The target, a bacterial VOC family protein: MKNYDNYFLPVDNMEEAKRYYEEILGLKKKFDFSDKGMVAYNIGNEEPAIILKDKNKFENLKPTIWFEVEDVAIFYKEMLNNDIKFLSEPFKIGTGNAVEFEDPFGNRLGVTDYIK

The starting design, a 92-residue helical minibinder: NREEEREKLVELMEKLQNEGQLALLEAYQNGEDLREVLEKIKEQIMDELFEQFPEVVSEDAFLPSLSRMISQLEKMVEELEEEQEEEEEEEQ

A model of the two together, with the target as the first chain:
């Protein structure tokens, strides 16, 4: 794994969550699409963001950490031999490939690459 | 089919990013408030993406691509604002 990509956190009340992340934690908004159930916060000057998702607008949300890997297809193939619970086969996104999985403890993780 | 939707979403995002960049250049040339124009562009982009691809654009795997597109537009605004400051200083 090369680096962190983005962090997804579900929230029960978006207005309370925005107040907490902005006023208590002091994070700066990157984008605010609260009416669609999503708000992102910058972490310093780094590209990865914390993205909040509203539980009232999306189903089956879990806290999720995304990582960058060199090649998602290689990662997927190697991890199949280690009893990884993938949520799907890898799929294409705008910047490359992606796949989600759960670790043995029930935490949700994702990996993405930038292979067009 | 979901894979086709993702491909079309990528094409639309590229189109919207190019249009957003052109709008920022036009705003810069017209002396408009670049931050205000950027916020309108973000809203327009999100509204159009959600209108056409509401499920795919909301996927956790895809949102980082949207976030990076926004970062690129923000970086462009920062660069243009630096040019405005330099031009104002030279004129003073």
């Amino acid at each position: 794994m090369k680096n962190y990509d983005n962090y997804f956190l579900p929230v029960d009340n978006m207005e309370e969550a925005k107040r907490y992340y902005e006023e208590i934690l002091g994070l700066k908004k990157k984008f605010d699409f609260s009416d669609k159930g999503m708000v992102a916060y910058n972490i310093g000057n780094e590209e990865p963001a914390i993205i909040l998702k509203d539980k009232n607008k999306f189903e089956n949300l879990k806290p999720t950490i995304w990582f960058e890997v060199e090649d998602v297809a290689i990662f997927y193939k190697e991890m199949l031999n280690n009893d990884i619970k993938f949520l799907s086969e890898p799929f294409k996104i705008g910047t490359g490939n992606a796949v989600e999985f759960e670790d043995p403890f029930g935490n949700r993780l994702g990996v993405t690459d930038y292979i067009k | 089919n979901r894979e086709e939707e993702r491909e079309k979403l990528v094409e639309l995002m590229e189109k919207l990013q190019n249009e957003g960049q052109l709008a920022l250049l036009e705003a810069y040339q017209n002396g408009e408030d670049l931050r205000e124009v950027l916020e309108k562009i973000k809203e327009q982009i999100m509204d159009e993406l959600f209108e056409q691809f509401p499920e795919v654009v909301s996927e956790d795997a895809f949102l980082p691509s949207l976030s990076r597109m926004i970062s690129q537009l923000e970086k462009m605004v920062e660069e243009l604002e630096e040019e405005q400051e330099e031009e104002e200083e030279e004129e003073q």

The site lies largely on the target's strands, where Phe8, Phe31, Phe33, Met38, Ile51 and Trp66 offer nonpolar surface alongside the charged Lys53 and Glu100. Around them are a helical stretch carrying Lys36 and a loop that includes Phe91 through Thr95.

Every structure and outcome here is a computer prediction, with nothing measured in the lab. Each round mutates the best design so far, called the baseline. The starting design has no reliably placed binding pose.

The first round makes M13L, in the binder's first helix, and predicted binding is improved. The binder now settles into a pose, yet Leu13 makes no consistent contact with the target. Leucine may steady the helical fold, but the contacts don't explain the gain. M13L is carried forward.

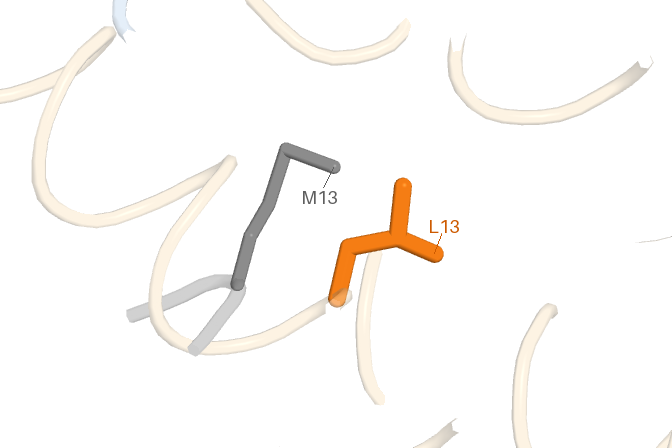
M13L, with the old side chain in gray and the new in orange; target residues, blue in the close-ups, are too distant to appear here. These views use one predicted model apiece and draw its polar contacts as dashes; only those that persist from model to model count as bonds in the text.

With L63Y, in the third helix, the modelled interaction gets stronger. Leucine sat against the target's Phe8, Phe31, Met38 and Ile51. Tyrosine gives up Met38, keeps the others and reaches Asn6 and Ala40, so a broad ring with a polar tip seems to suit this mostly greasy patch.

The pose also shifts. The binder's first helix trades contacts with the target's 90s loop, and its Asp47 forms a salt bridge with the target's Lys36, though close to the like-charged Asp35. Some of the gain may come from this resettling. Tyr63 joins the baseline.

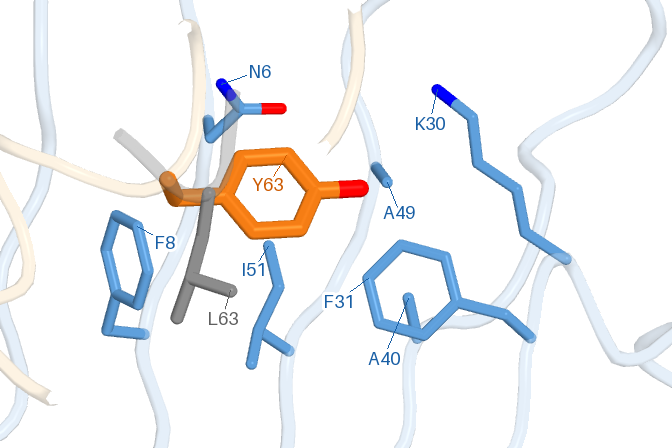
L63Y among target residues including Asn6, Phe8, Phe31, Ala40 and Ile51.

E78R reverses a charge farther along the third helix and leaves predicted binding essentially unchanged. Neither side chain holds a contact with the target, and the small rearrangements elsewhere bring no net benefit. The baseline keeps Glu78.

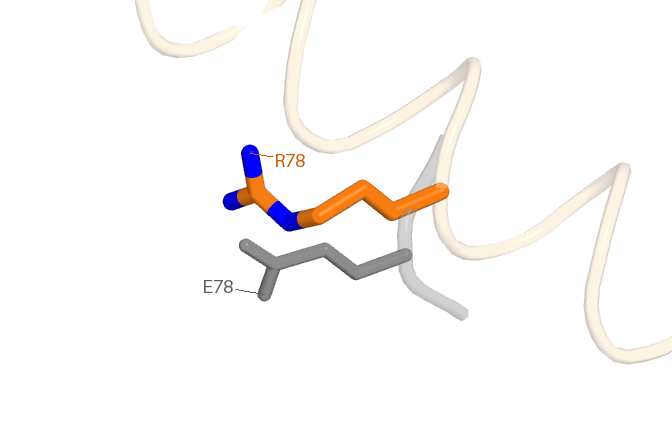
E78R, with no target residue near enough to draw.

The next round combines K42I, S58G and D60S, and the trio scores above the baseline. In the second helix, Lys42 only grazed the target's Phe33, whereas isoleucine rests against the ring. In the binder's loop, Gly58 keeps the backbone hydrogen bond to the target's Lys53 but loses serine's contact with the target's Phe58.

At the start of the third helix, Asp60 had a salt bridge to the target's Lys53 but sat near its negative Glu100. Serine hydrogen bonds to Lys53 without that repulsion and still lies against Phe8 and Trp66. Better packing and charge relief are both plausible, but no single mutation can take the credit. All three are kept.

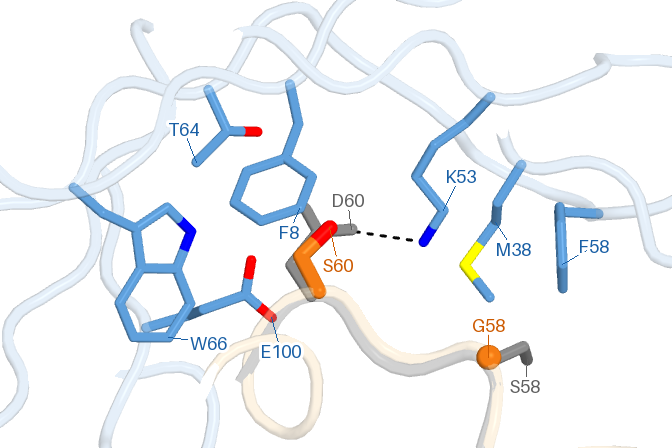
D60S and S58G, with target residues including Phe8, Lys53, Phe58, Trp66 and Glu100.

Together, E59P, S60R and Y63Q are computed to be strongly unfavorable. No dependable pose remains, so only the old contacts offer clues. Glutamine removes the ring that lay on the target's Phe8 and Phe31, arginine puts a long positive side chain where serine bonded to the target's Lys53, and proline constrains the binder's loop. Any of these could be responsible, and none is kept.

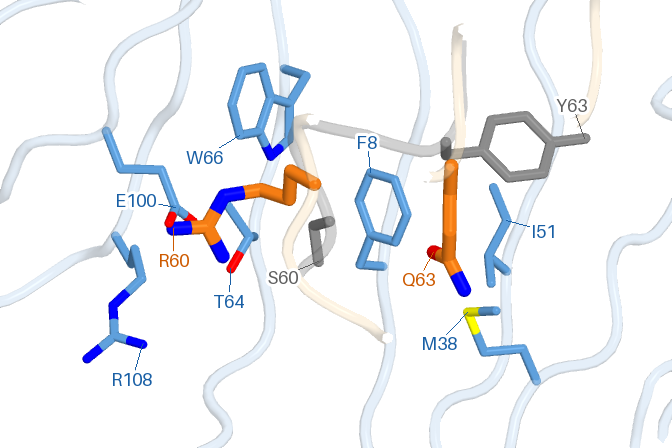
Y63Q and S60R laid onto the earlier design's pose, near the target's Phe8, Met38, Ile51, Trp66 and Glu100.

S65Q, in the third helix, is expected to hurt. Serine hydrogen bonded to the target's backbone at Ile93 and Thr95. Glutamine bonds to and leans on Gly94 instead, and the binder's Pro64 slips off Ile93. A short side chain probably fits better this close to the target's backbone, and Ser65 stays.

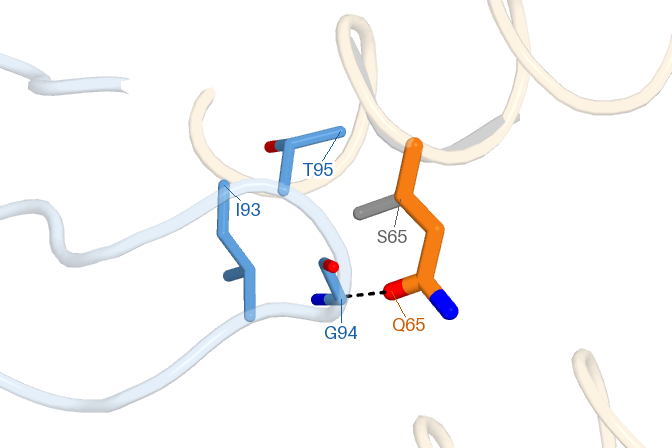
S65Q beside the target's Ile93, Gly94 and Thr95.

One turn along the helix, R68E scores about level with the baseline. Arginine and glutamate both lie against the target's Thr95, suggesting that this contact depends little on the sign of the charge. Arg68 remains.

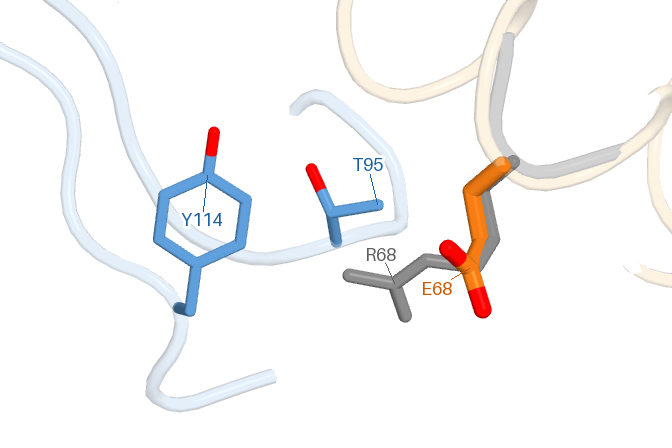
R68E with the target's Thr95 and Tyr114.

Predicted binding improves with S60N. Asparagine preserves serine's packing against the target's Phe8 and Trp66 and its hydrogen bond to Lys53, then adds one to Glu100. An amide can both accept and donate hydrogen bonds, so it can serve two oppositely charged neighbors, where the original aspartate suited only the lysine. That likely accounts for the gain, which comes even though the binder's Ser65 loses its bond to the target's Thr95. Asn60 enters the baseline.

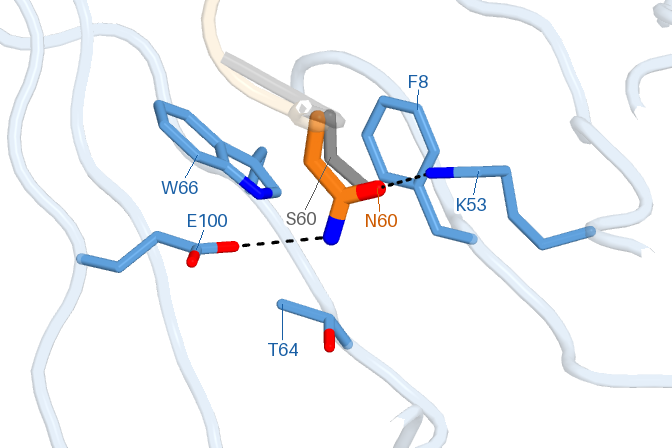
S60N surrounded by the target's Phe8, Lys53, Thr64, Trp66 and Glu100.

Next door in the binder's loop, E59N makes the modelled interaction weaker. Glutamate only brushed the target's Lys53 and Phe91, and asparagine does the same while also skimming Glu100. The clearer change is that the binder's Asn60 loses its hydrogen bond to Glu100, so position 59 may matter through how it sets up its neighbor. Glu59 is retained.

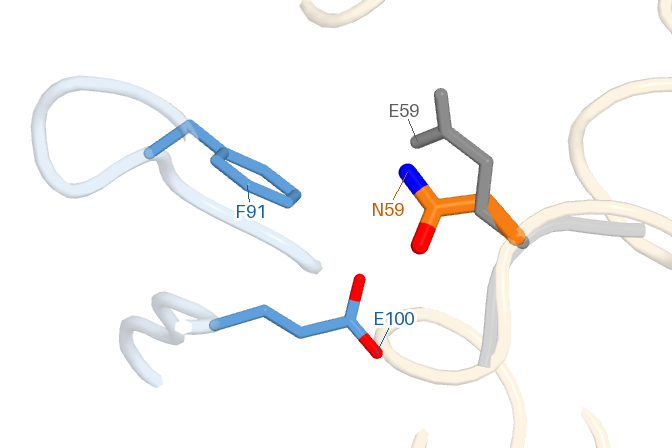
E59N near the target's Phe91 and Glu100.

P64V, early in the third helix, scores below the baseline. Proline nestled against the target's Ile93 and Tyr114, while valine keeps Ile93 but swaps Tyr114 for Thr112. Proline rings pack well on aromatics and are comfortable in a helix's first turn, and valine may give up both advantages. The baseline holds on to Pro64.

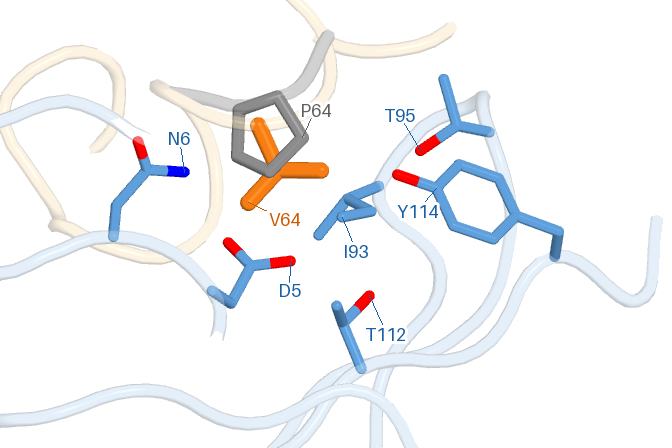
P64V with target residues including Ile93, Thr112 and Tyr114.

In the second helix, F50M reduces predicted binding. Phenylalanine touched both Lys36 and Met38 of the target, whereas methionine touches only Lys36. A flexible chain apparently cannot cover the same surface as the flat ring, so Phe50 stays.

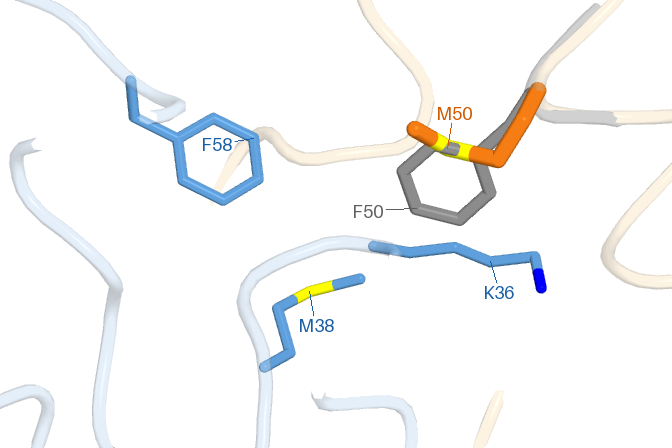
F50M alongside the target's Lys36, Met38 and Phe58.

S65I is computed to be unfavorable. Isoleucine packs against the target's Gly94 and Thr95 but cannot replace serine's hydrogen bond to the Ile93 backbone. The binder's Phe62 and Pro64 also lose their contacts with the target's Phe91 and Ile93, respectively. As with glutamine, extra bulk seems to disturb the fit along this loop, and serine is kept.

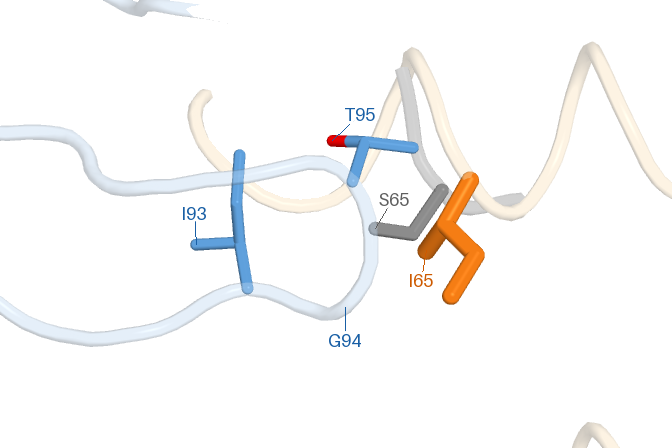
S65I against the target's Ile93, Gly94 and Thr95.

With V57F, Y63L and E78R combined, the modelled interaction gets far weaker. The binder no longer finds a trustworthy pose. Returning to Leu63 undoes an earlier gain, and Phe57 adds bulk at a loop position that had no lasting contact with the target. E78R was neutral alone on an earlier baseline, which makes the other two likelier causes, although this round cannot separate them. All three are dropped.

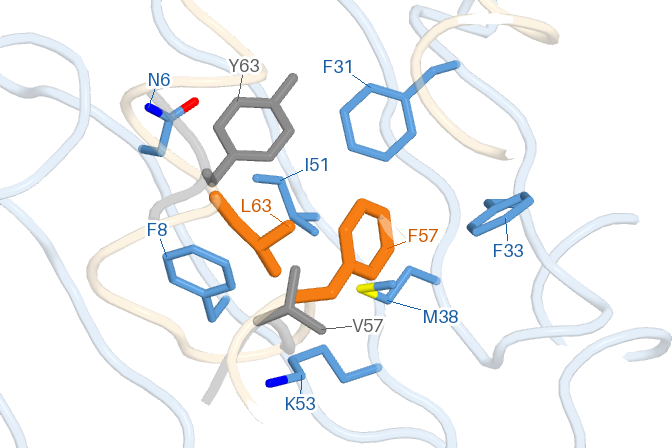
Y63L and V57F, with target residues including Phe8, Phe31, Met38, Ile51 and Lys53.

F50L is expected to hurt a great deal. Like methionine, leucine keeps the target's Lys36 and loses Met38, reinforcing the idea that the ring is needed to span both. The binder's Ser65 also moves its hydrogen bond from the target's Ile93 to Gly94, though the contacts don't clearly explain why leucine costs so much. Phe50 remains in place.

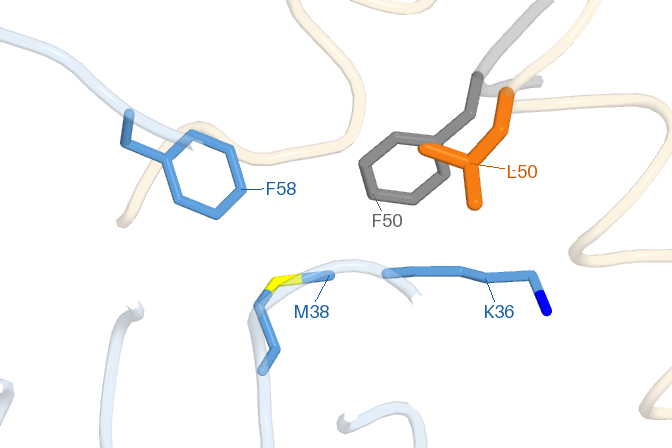
F50L next to the target's Lys36, Met38 and Phe58.

Predicted binding drops sharply with E59Y. The model can no longer place the binder with confidence, even though Glu59 hardly touched the target. Both asparagine and tyrosine remove a negative charge that may help near the target's Lys53 or at the start of the binder's third helix, but the sparse contacts leave the cause open. The baseline keeps glutamate.

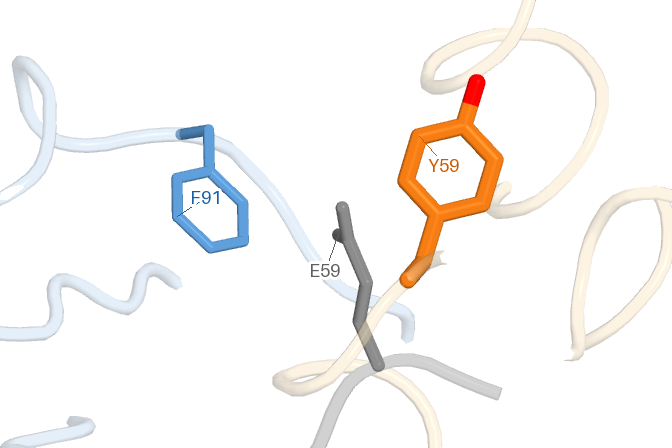
E59Y near the target's Phe91.

I70K, in the third helix, makes no real difference to predicted binding. Isoleucine lay against the target's Phe31 and Phe33, and lysine keeps only Phe31. The binder's Pro64 loses the target's Ile93, but its Met46 and Leu66 both reach Phe31, which may compensate. With nothing gained, Ile70 stays.

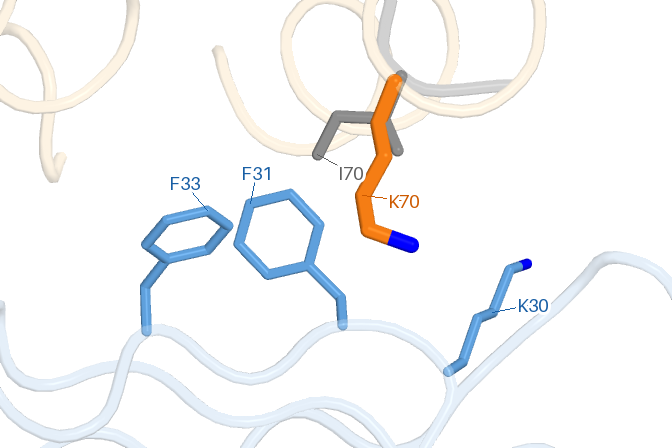
I70K with the target's Lys30, Phe31 and Phe33.

The best design overall is the baseline reached in round eight, carrying M13L, K42I, S58G, D60N and L63Y. It scores far above the start and has a confidently predicted interface.

Its sequence: NREEEREKLVELLEKLQNEGQLALLEAYQNGEDLREVLEKIIEQIMDELFEQFPEVVGENAFYPSLSRMISQLEKMVEELEEEQEEEEEEEQ

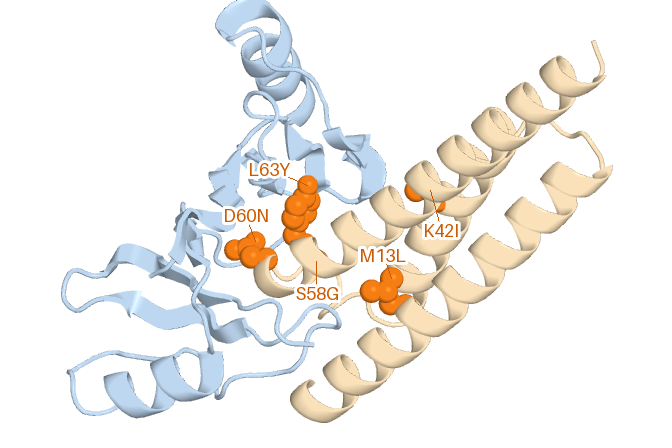
The final complex, with the target in pale blue, the binder in pale orange and the side chains that differ from the start as orange spheres.

For this target, the predictions favor an interface built on the start of the binder's third helix. Binder position 63 prefers tyrosine to leucine over the target's Phe8, Phe31 and Ile51. Position 60 does best with a neutral amide linking the target's Lys53 and Glu100. Proline at 64 fits against the target's Ile93 and Tyr114, and a small serine at 65 bonds to the backbone of its 90s loop.

The second helix supplies the other anchor, a phenylalanine at 50 spanning the target's Lys36 and Met38. The predictions also favor Leu13, which acts away from the interface, and Ile42 and Gly58, though those two were only tested as part of a group.

The changes they disfavor are aliphatic replacements at 50, larger side chains at 65, valine at 64, and asparagine or tyrosine in place of Glu59, however slight its contacts look. Positions 68, 70 and 78 each tolerate the charge change tried, with no predicted gain.